# Tuning an antibody against RelE

The target is the bacterial addiction module toxin RelE: MSYRIELTENFKKEAKRLIKKYASLRTEILELGKELAENPTTGIPLGNDVYKIRLGVASKNKGKAGGARVITFVKIIDETVYLLSIYSKGEIDSLTDNEIIDLIRDYL

The starting antibody Fv, with heavy (H:) and light (L:) chains each numbered sequentially: VH: QVQLVESGGGLIQPGGSLRLSCAVSGFLFSAEAMTWVRQAPGKGLEWVSVIYAGGRTYYADSVVGRFTISRDNSKNTLYLQMNSLRAEDTAVYYCASADGLLRLTNALVYWGQGTLVTVSS VL: DIQMTQSPSTLSASVGDRVTITCRASQSIDDNLAWYQQKPGKAPKLLIYDADTLQSGVPSRFSGSGSGTEFTLTISSLQPDDFATYYCQQDYDHKRLTFGQGTKVDIK

Predicted complex (target, then binder):
Amino acid sequence: MSYRIELTENFKKEAKRLIKKYASLRTEILELGKELAENPTTGIPLGNDVYKIRLGVASKNKGKAGGARVITFVKIIDETVYLLSIYSKGEIDSLTDNEIIDLIRDYL
Amino acid sequence: QVQLVESGGGLIQPGGSLRLSCAVSGFLFSAEAMTWVRQAPGKGLEWVSVIYAGGRTYYADSVVGRFTISRDNSKNTLYLQMNSLRAEDTAVYYCASADGLLRLTNALVYWGQGTLVTVSS
Amino acid sequence: DIQMTQSPSTLSASVGDRVTITCRASQSIDDNLAWYQQKPGKAPKLLIYDADTLQSGVPSRFSGSGSGTEFTLTISSLQPDDFATYYCQQDYDHKRLTFGQGTKVDIK
């Protein structure tokens, strides 16, 4: 059974900004959503069912290591993956624990 | 090809109940927010309710406590349970969907053709 | 609730005219505004989202502009197919997706 995928309002805002710079990112986000529906725990676990995913960005001419990062929250009881945040490597190295807590608060 | 097909409308007396259905095909239903919008005869569009992919629901003040939005992802079907119907609920009811995964917006890209609900003695 | 007010309520225009419709929000909604076209007996059709992004398949004579509280839909050269009612909608408050009251564009 596939997981539901929900893009949070914060994720959508950040994604719109990045797509203006890296037009291919729209397609890469769509493909990531499809992957997460079948494999909800993709990425590096950050604890509390939160994951960090390295996302290649073709229009940035970067592979996964140099592209973008996506932060997800897997709410197992609802079979839903929330895409919480997306940022370019080089703008931000990582999110703080408090930033992650703020992003998931409304979905607990 | 995206299709949204509403059903369940009809004539009902005040105080009665109806359940509307919206059968959906042609997109990933489980990933998108689904919305009911209504339009009284000769009037404008009125947002009624939304259900998000994760199951969160919100309602217009005019219907809260009387209407319940729900979805069944196994049947690709959206529902609106309408209780304690009033004359002012008379309208064409549309189901509509965002395409947030592709367009990153809550704007309503896909619309059904509507089902008429008439609440009259 | 965020109130959306359109003006004018009705306008008369001829084929070839430039038509401008405005929508005012009761508070800033950034660029979170959509425009819809509706013909009698038909469902609404999305024209523009994010204030100025043209939906796929919509003719380029349609354009949107504005941000914050003031938004404009423009039809650069009105065609016979464009006589309809137009609605704005805010999607800034994802809990309440309110519409403007509509603007009817009639043949002169």

Every structure and binding outcome here is a computed prediction, and none was measured.

## The heavy-chain loops and their neighbors

How would you describe the impact of H:Y52R + H:G100N + H:L104A on binding?

Prediction: Strongly negative, most likely. In the starting design, H:Tyr52 and H:Gly100 only graze the target, while H:Leu104 lies against RelE's helical Lys12, Ala15 and Lys16. The mutant cannot be placed reliably. Trimming leucine to alanine plausibly removes useful packing, though any of the swaps could contribute.

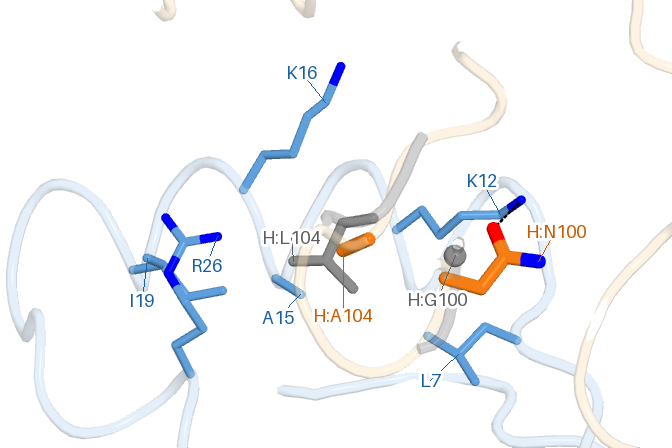
H:L104A and H:G100N near RelE's Leu7, Lys12, Ala15 and Lys16, with old side chains gray, new ones orange and target residues blue. These views use one predicted model apiece and draw its polar contacts as dashes; the text goes by what most predictions agree on, which may be fewer bonds.

Does H:G54Y + L:D50W bind less well than the starting design?

Prediction: Yes, less well. Originally, the H:Gly54 backbone hydrogen-bonds to RelE's Glu6, and L:Asp50 forms a salt bridge with its Lys16. The mutant's binding position is uncertain. The large rings may crowd the interface, and tryptophan cannot supply aspartate's charge.

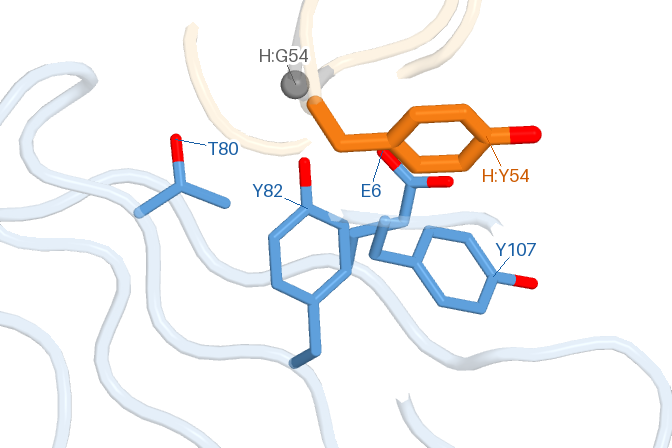
H:G54Y laid onto the earlier design's pose, near RelE's Glu6, Thr80 and Tyr82.

Is H:Y52R alone expected to increase affinity?

Prediction: No; a decrease is expected, so the starting design remains the current lead. H:Tyr52 only brushes RelE's Glu6. Arginine seems a natural partner for that glutamate, but no dependable complex emerges, and the contacts don't explain the loss.

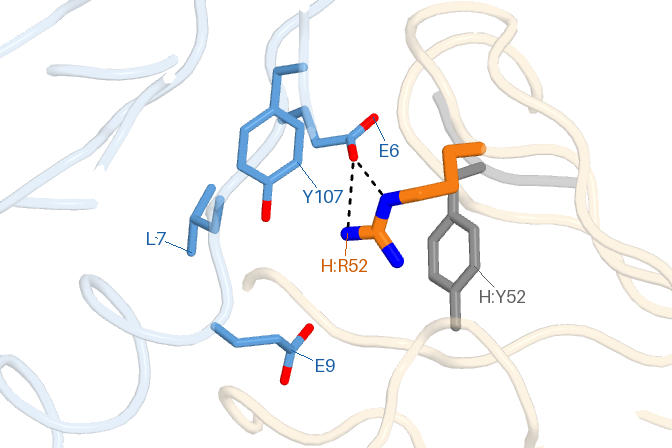
H:Y52R beside RelE's Glu6, Leu7, Glu9 and Tyr107.

What impact does H:S30L have on binding?

Prediction: Positive, most likely, and this mutant becomes the current lead. In CDR-H1, H:Ser30 hardly reaches RelE's strand residues Arg4 and Ile5. Leucine rests against Arg4, probably using the nonpolar stretch of that long side chain. Elsewhere, H:Phe29 meets the target's Lys34 and the H:Ala53 backbone hydrogen-bonds to its Arg4, while H:Leu102 loses packing against its Arg26.

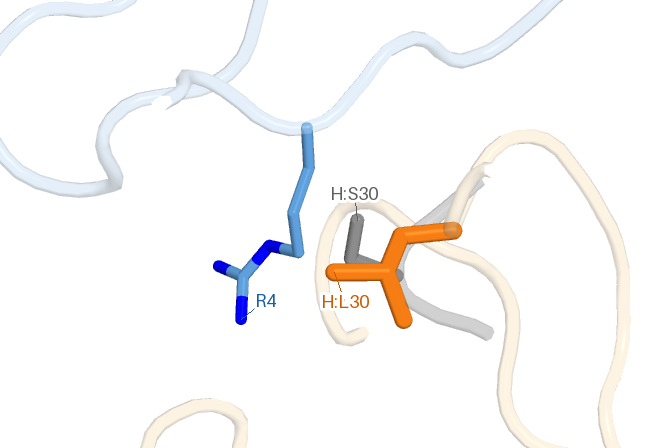
H:S30L next to RelE's Arg4.

Does H:G54A + H:L102V bind less well than the current lead?

Prediction: Yes, far less well. Both positions keep their backbone hydrogen bonds, to RelE's Glu6 and Arg26 respectively. Alanine adds packing against the target's Glu6 and Tyr82, and valine against its Leu30. However, the H:Ala53 backbone bond moves from RelE's Arg4 to Glu6, and H:Phe29 and H:Arg56 lose packing against its Lys34 and Tyr107. The local gains may come at the price of the wider fit.

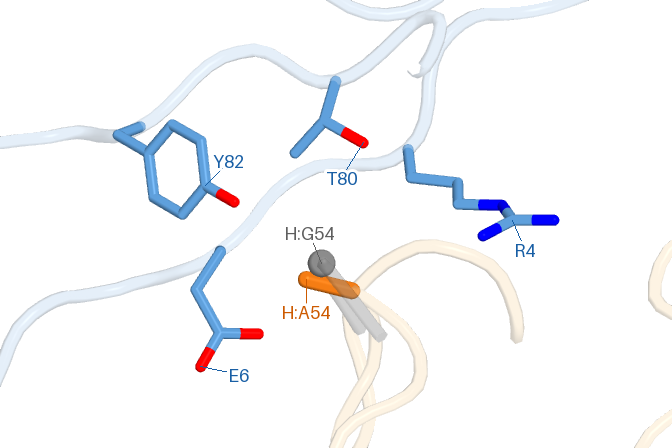
H:G54A among RelE's Arg4, Glu6, Thr80 and Tyr82.

## Around RelE's Glu6, Lys12 and Lys16

Is H:N106L + L:N32V expected to increase affinity?

Prediction: No; a large decrease is expected. H:Asn106 in CDR-H3 hydrogen-bonds to RelE's Glu9 and Lys12, while L:Asn32 just skims its Lys16. The mutant has no trustworthy placement. Leucine cannot reproduce the amide's bonds, a likely cost, although the two swaps aren't tested separately.

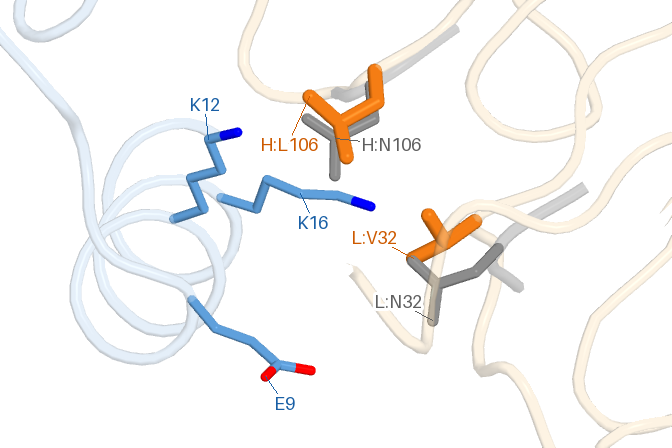
H:N106L and L:N32V with RelE's Glu9, Lys12 and Lys16.

How would you describe the impact of H:F29V + H:G54M?

Prediction: Very negative, most likely. In the current lead, H:Phe29 covers RelE's Gly33 and Lys34, and H:Gly54 makes its backbone bond to the target's Glu6. The new contacts are uncertain, but valine may reach less far than the ring, and methionine may need more room than glycine's site allows.

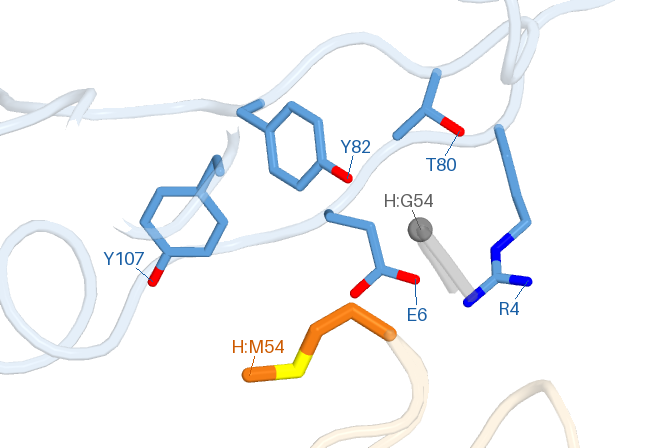
H:G54M near RelE's Arg4, Glu6, Thr80 and Tyr82.

Does L:D50E bind less well than the current lead?

Prediction: No, about as well, and the swap is not kept. L:Asp50 in CDR-L2 both touches RelE's Lys16 and pairs with its charge. The longer glutamate keeps the packing, while the salt bridge passes to L:Asp31. That handover may explain the unchanged result.

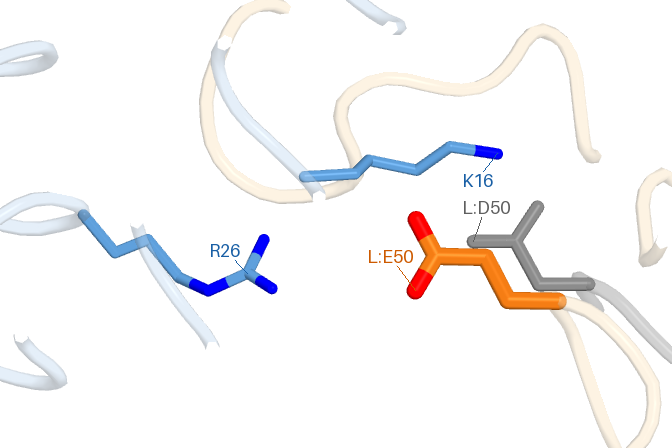
L:D50E with RelE's Lys16 and Arg26.

Should we expect H:Y52N + H:R56P + H:L104I to increase affinity?

Prediction: No; a steep drop is expected. H:Tyr52 has little target contact, but H:Arg56 leans on RelE's Asp106 and Tyr107 and hydrogen-bonds to the former's backbone. No convincing complex is modelled for the mutant. Proline cannot donate that bond, and isoleucine may fit the target's helix less neatly than H:Leu104, though neither can be singled out.

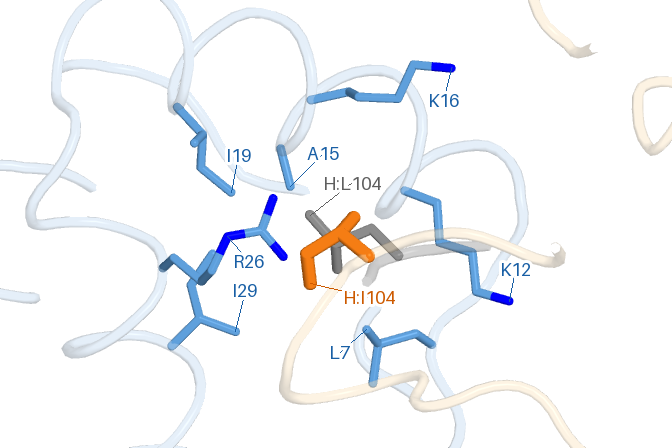
H:L104I near RelE's Lys12, Ala15, Lys16 and Ile19.

## CDR-H1 and the charged contacts

What impact does H:L30R + H:Y52F + H:L101I have on binding?

Prediction: Strongly negative, most likely. H:Arg30 gives up leucine's contact with RelE's Arg4, instead touching its Ser2 and hydrogen-bonding to its Tyr3 backbone. H:Phe52 makes fuller contact with the target's Glu6, H:Ile101 retains packing against its Leu7 and Leu30, and H:Phe29 leaves its Lys34. A positive side chain may suit the surface around RelE's Arg4 poorly, but the other swaps could matter too.

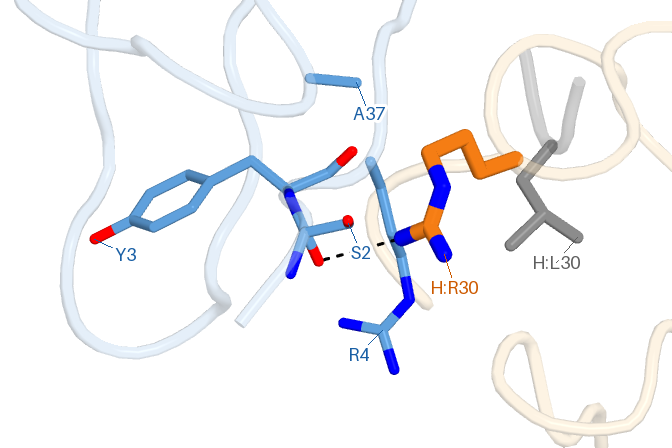
H:L30R beside RelE's Ser2, Tyr3, Arg4 and Ala37.

Does H:E32G + L:D50N bind less well than the current lead?

Prediction: No, roughly as well, so the lead stays. The salt bridges from H:Glu32 to RelE's Lys12 and from L:Asp50 to its Lys16 disappear, and the replacements make little contact. H:Leu104 also loses packing with the target's Lys12, H:Asn106 loses its bond to the target's Glu9, and H:Arg71 nears RelE's like-charged Arg4. L:Asp31 again takes over the Lys16 bridge, but the contacts don't fully explain this tolerance.

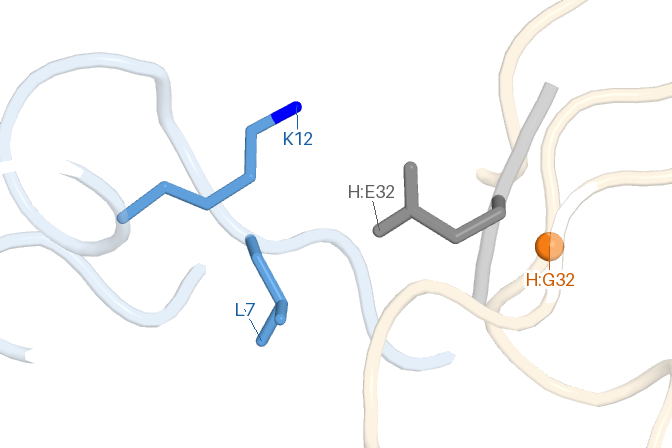
H:E32G near RelE's Leu7 and Lys12.

Is H:E32I + H:G54R expected to increase affinity?

Prediction: No; a large decrease is expected. The old residues bond to RelE's Lys12 and Glu6 respectively, and the mutant finds no clear binding position. Since the previous mutant tolerates losing H:Glu32's charge, added bulk at either site seems a likelier cause.

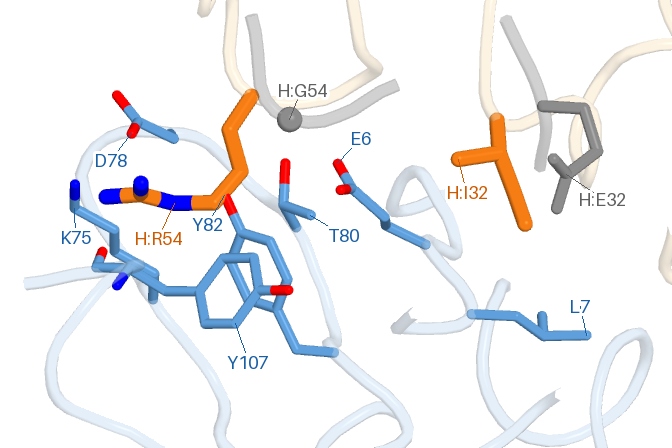
H:G54R and H:E32I laid onto the earlier design's pose, near RelE's Glu6, Leu7, Thr80 and Tyr82.

How would you describe the impact of H:R56I + H:N106E?

Prediction: Very negative, most likely. H:Arg56 holds RelE's Asp106 and Tyr107, and H:Asn106 links its Glu9 and Lys12. The mutant's arrangement is unresolved, leaving only chemical clues: isoleucine's side chain cannot hydrogen-bond, and glutamate might repel the target's Glu9 where a neutral amide can serve both charges.

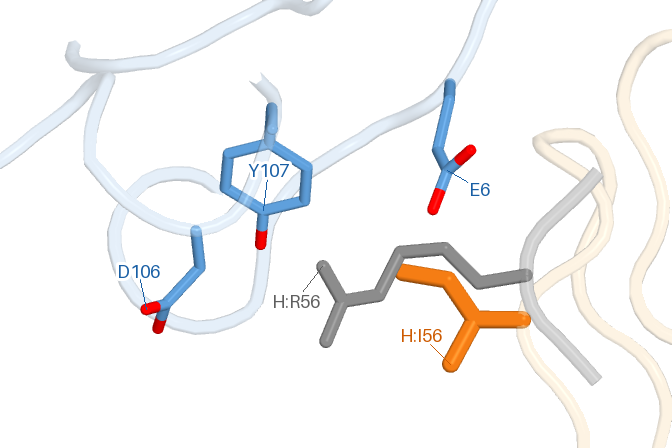
H:R56I with RelE's Glu6, Asp106 and Tyr107.

## From RelE's first strand to its Arg26–Lys34 helix

Does H:Y52R + H:L102Y + L:H94R bind less well than the current lead?

Prediction: Yes, far less well. Here H:Arg52 does form a salt bridge with RelE's Glu6. H:Tyr102 keeps the backbone bond to the target's Arg26 and adds packing there and at its Leu30. L:Arg94 stays against RelE's Glu9 and adds a hydrogen bond to its Tyr107.

Meanwhile, H:Leu28 replaces H:Phe29 at the target's Lys34, H:Ala53 loses its bond to the target's Arg4, and H:Arg56 approaches RelE's positively charged Lys75. The lost bond and possible repulsion may contribute, but they don't clearly account for so large a drop.

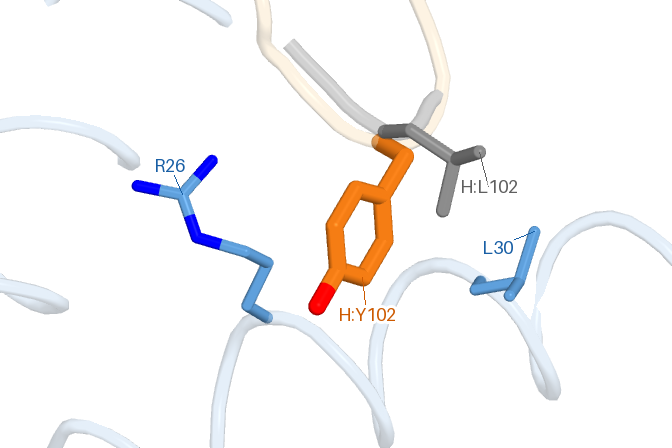
H:L102Y beside RelE's Arg26 and Leu30.

Is H:A53P + H:G100Q + L:H94Y expected to increase affinity?

Prediction: Yes, a large increase is expected, and all three swaps join the current lead. H:Pro53 gives up alanine's backbone bond to RelE's Arg4 but nestles against its Ile5 as well as Glu6. Where glycine only grazed the target's Leu7, H:Gln100 hydrogen-bonds to its Lys12. L:Tyr94 keeps histidine's contact with RelE's Glu9.

H:Leu102 also regains packing against the target's Arg26, while H:Phe29 and H:Arg56 lose theirs against its Lys34 and Tyr107. Proline may steady CDR-H2 and glutamine may add a polar anchor, but the credit belongs to the combination.

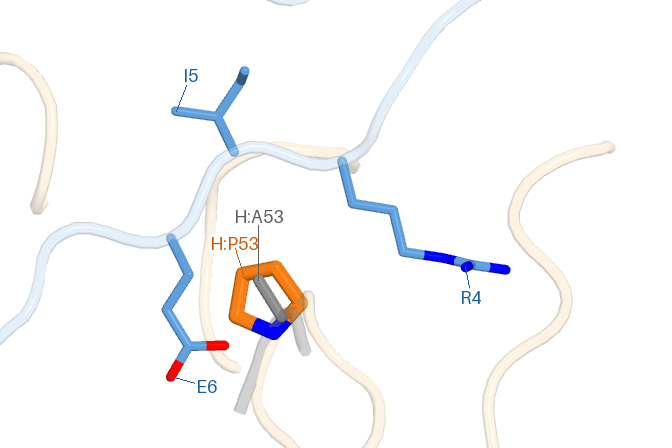
H:A53P alongside RelE's Arg4, Ile5 and Glu6.

What impact does H:L28M + H:A98S have on binding?

Prediction: Positive, most likely, and both swaps are kept. Neither original residue holds a consistent target contact. H:Met28 now reaches RelE's Lys34, perhaps because its flexible chain can lie along lysine's hydrocarbon stem. H:Ser98 still makes no lasting contact, though an indirect contribution is possible. L:Asp50 loses packing against the target's Lys16 but keeps the salt bridge.

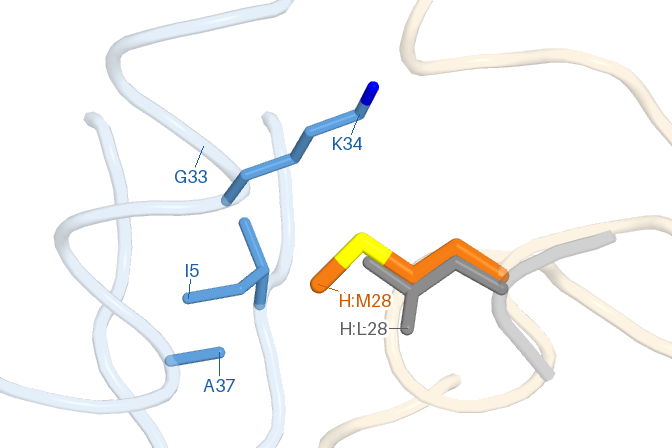
H:L28M near RelE's Ile5, Gly33, Lys34 and Ala37.

## What RelE wants from a binder

The best design carries H:L28M + H:S30L + H:A53P + H:A98S + H:G100Q + L:H94Y. Its interface is modelled with confidence, and it is predicted to bind far better than the start.

Its sequence: VH: QVQLVESGGGLIQPGGSLRLSCAVSGFMFLAEAMTWVRQAPGKGLEWVSVIYPGGRTYYADSVVGRFTISRDNSKNTLYLQMNSLRAEDTAVYYCASSDQLLRLTNALVYWGQGTLVTVSS VL: DIQMTQSPSTLSASVGDRVTITCRASQSIDDNLAWYQQKPGKAPKLLIYDADTLQSGVPSRFSGSGSGTEFTLTISSLQPDDFATYYCQQDYDYKRLTFGQGTKVDIK

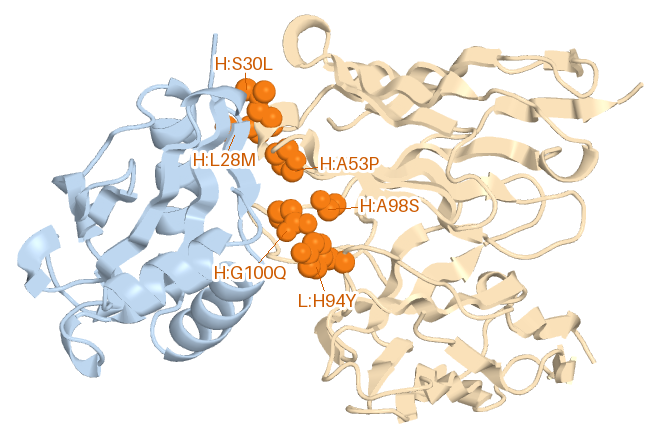
The whole final complex, with RelE pale blue, the antibody pale orange and side chains that differ from the start as orange spheres.

Along RelE's Arg4–Glu6 strand, the predictions favor close nonpolar packing from H:Leu30 and H:Pro53, supported by backbone hydrogen bonds from H:Leu30 and H:Gly54. Of the retained swaps, only H:S30L shows its predicted benefit in isolation.

On the target's Glu9–Lys16 helix, they favor neutral amides at H:Gln100 and H:Asn106, packing from H:Leu104 and L:Tyr94, and a light-chain acid near RelE's Lys16, whose exact position seems flexible. On the next helix, the hydrophobic H:Leu102, H:Leu101 and H:Met28 meet RelE's Arg26, Leu30 and Lys34. H:Arg56 supplies a hydrogen bond to the backbone of the target's Asp106.

The predictions disfavor H:Y52R even alone. Every mutant replacing H:Gly54, H:Arg56, H:Leu102, H:Leu104 or H:Asn106 also fares worse, although always alongside other swaps. Extra contacts do not guarantee better predicted binding, so judge each swap by what happens across the whole interface.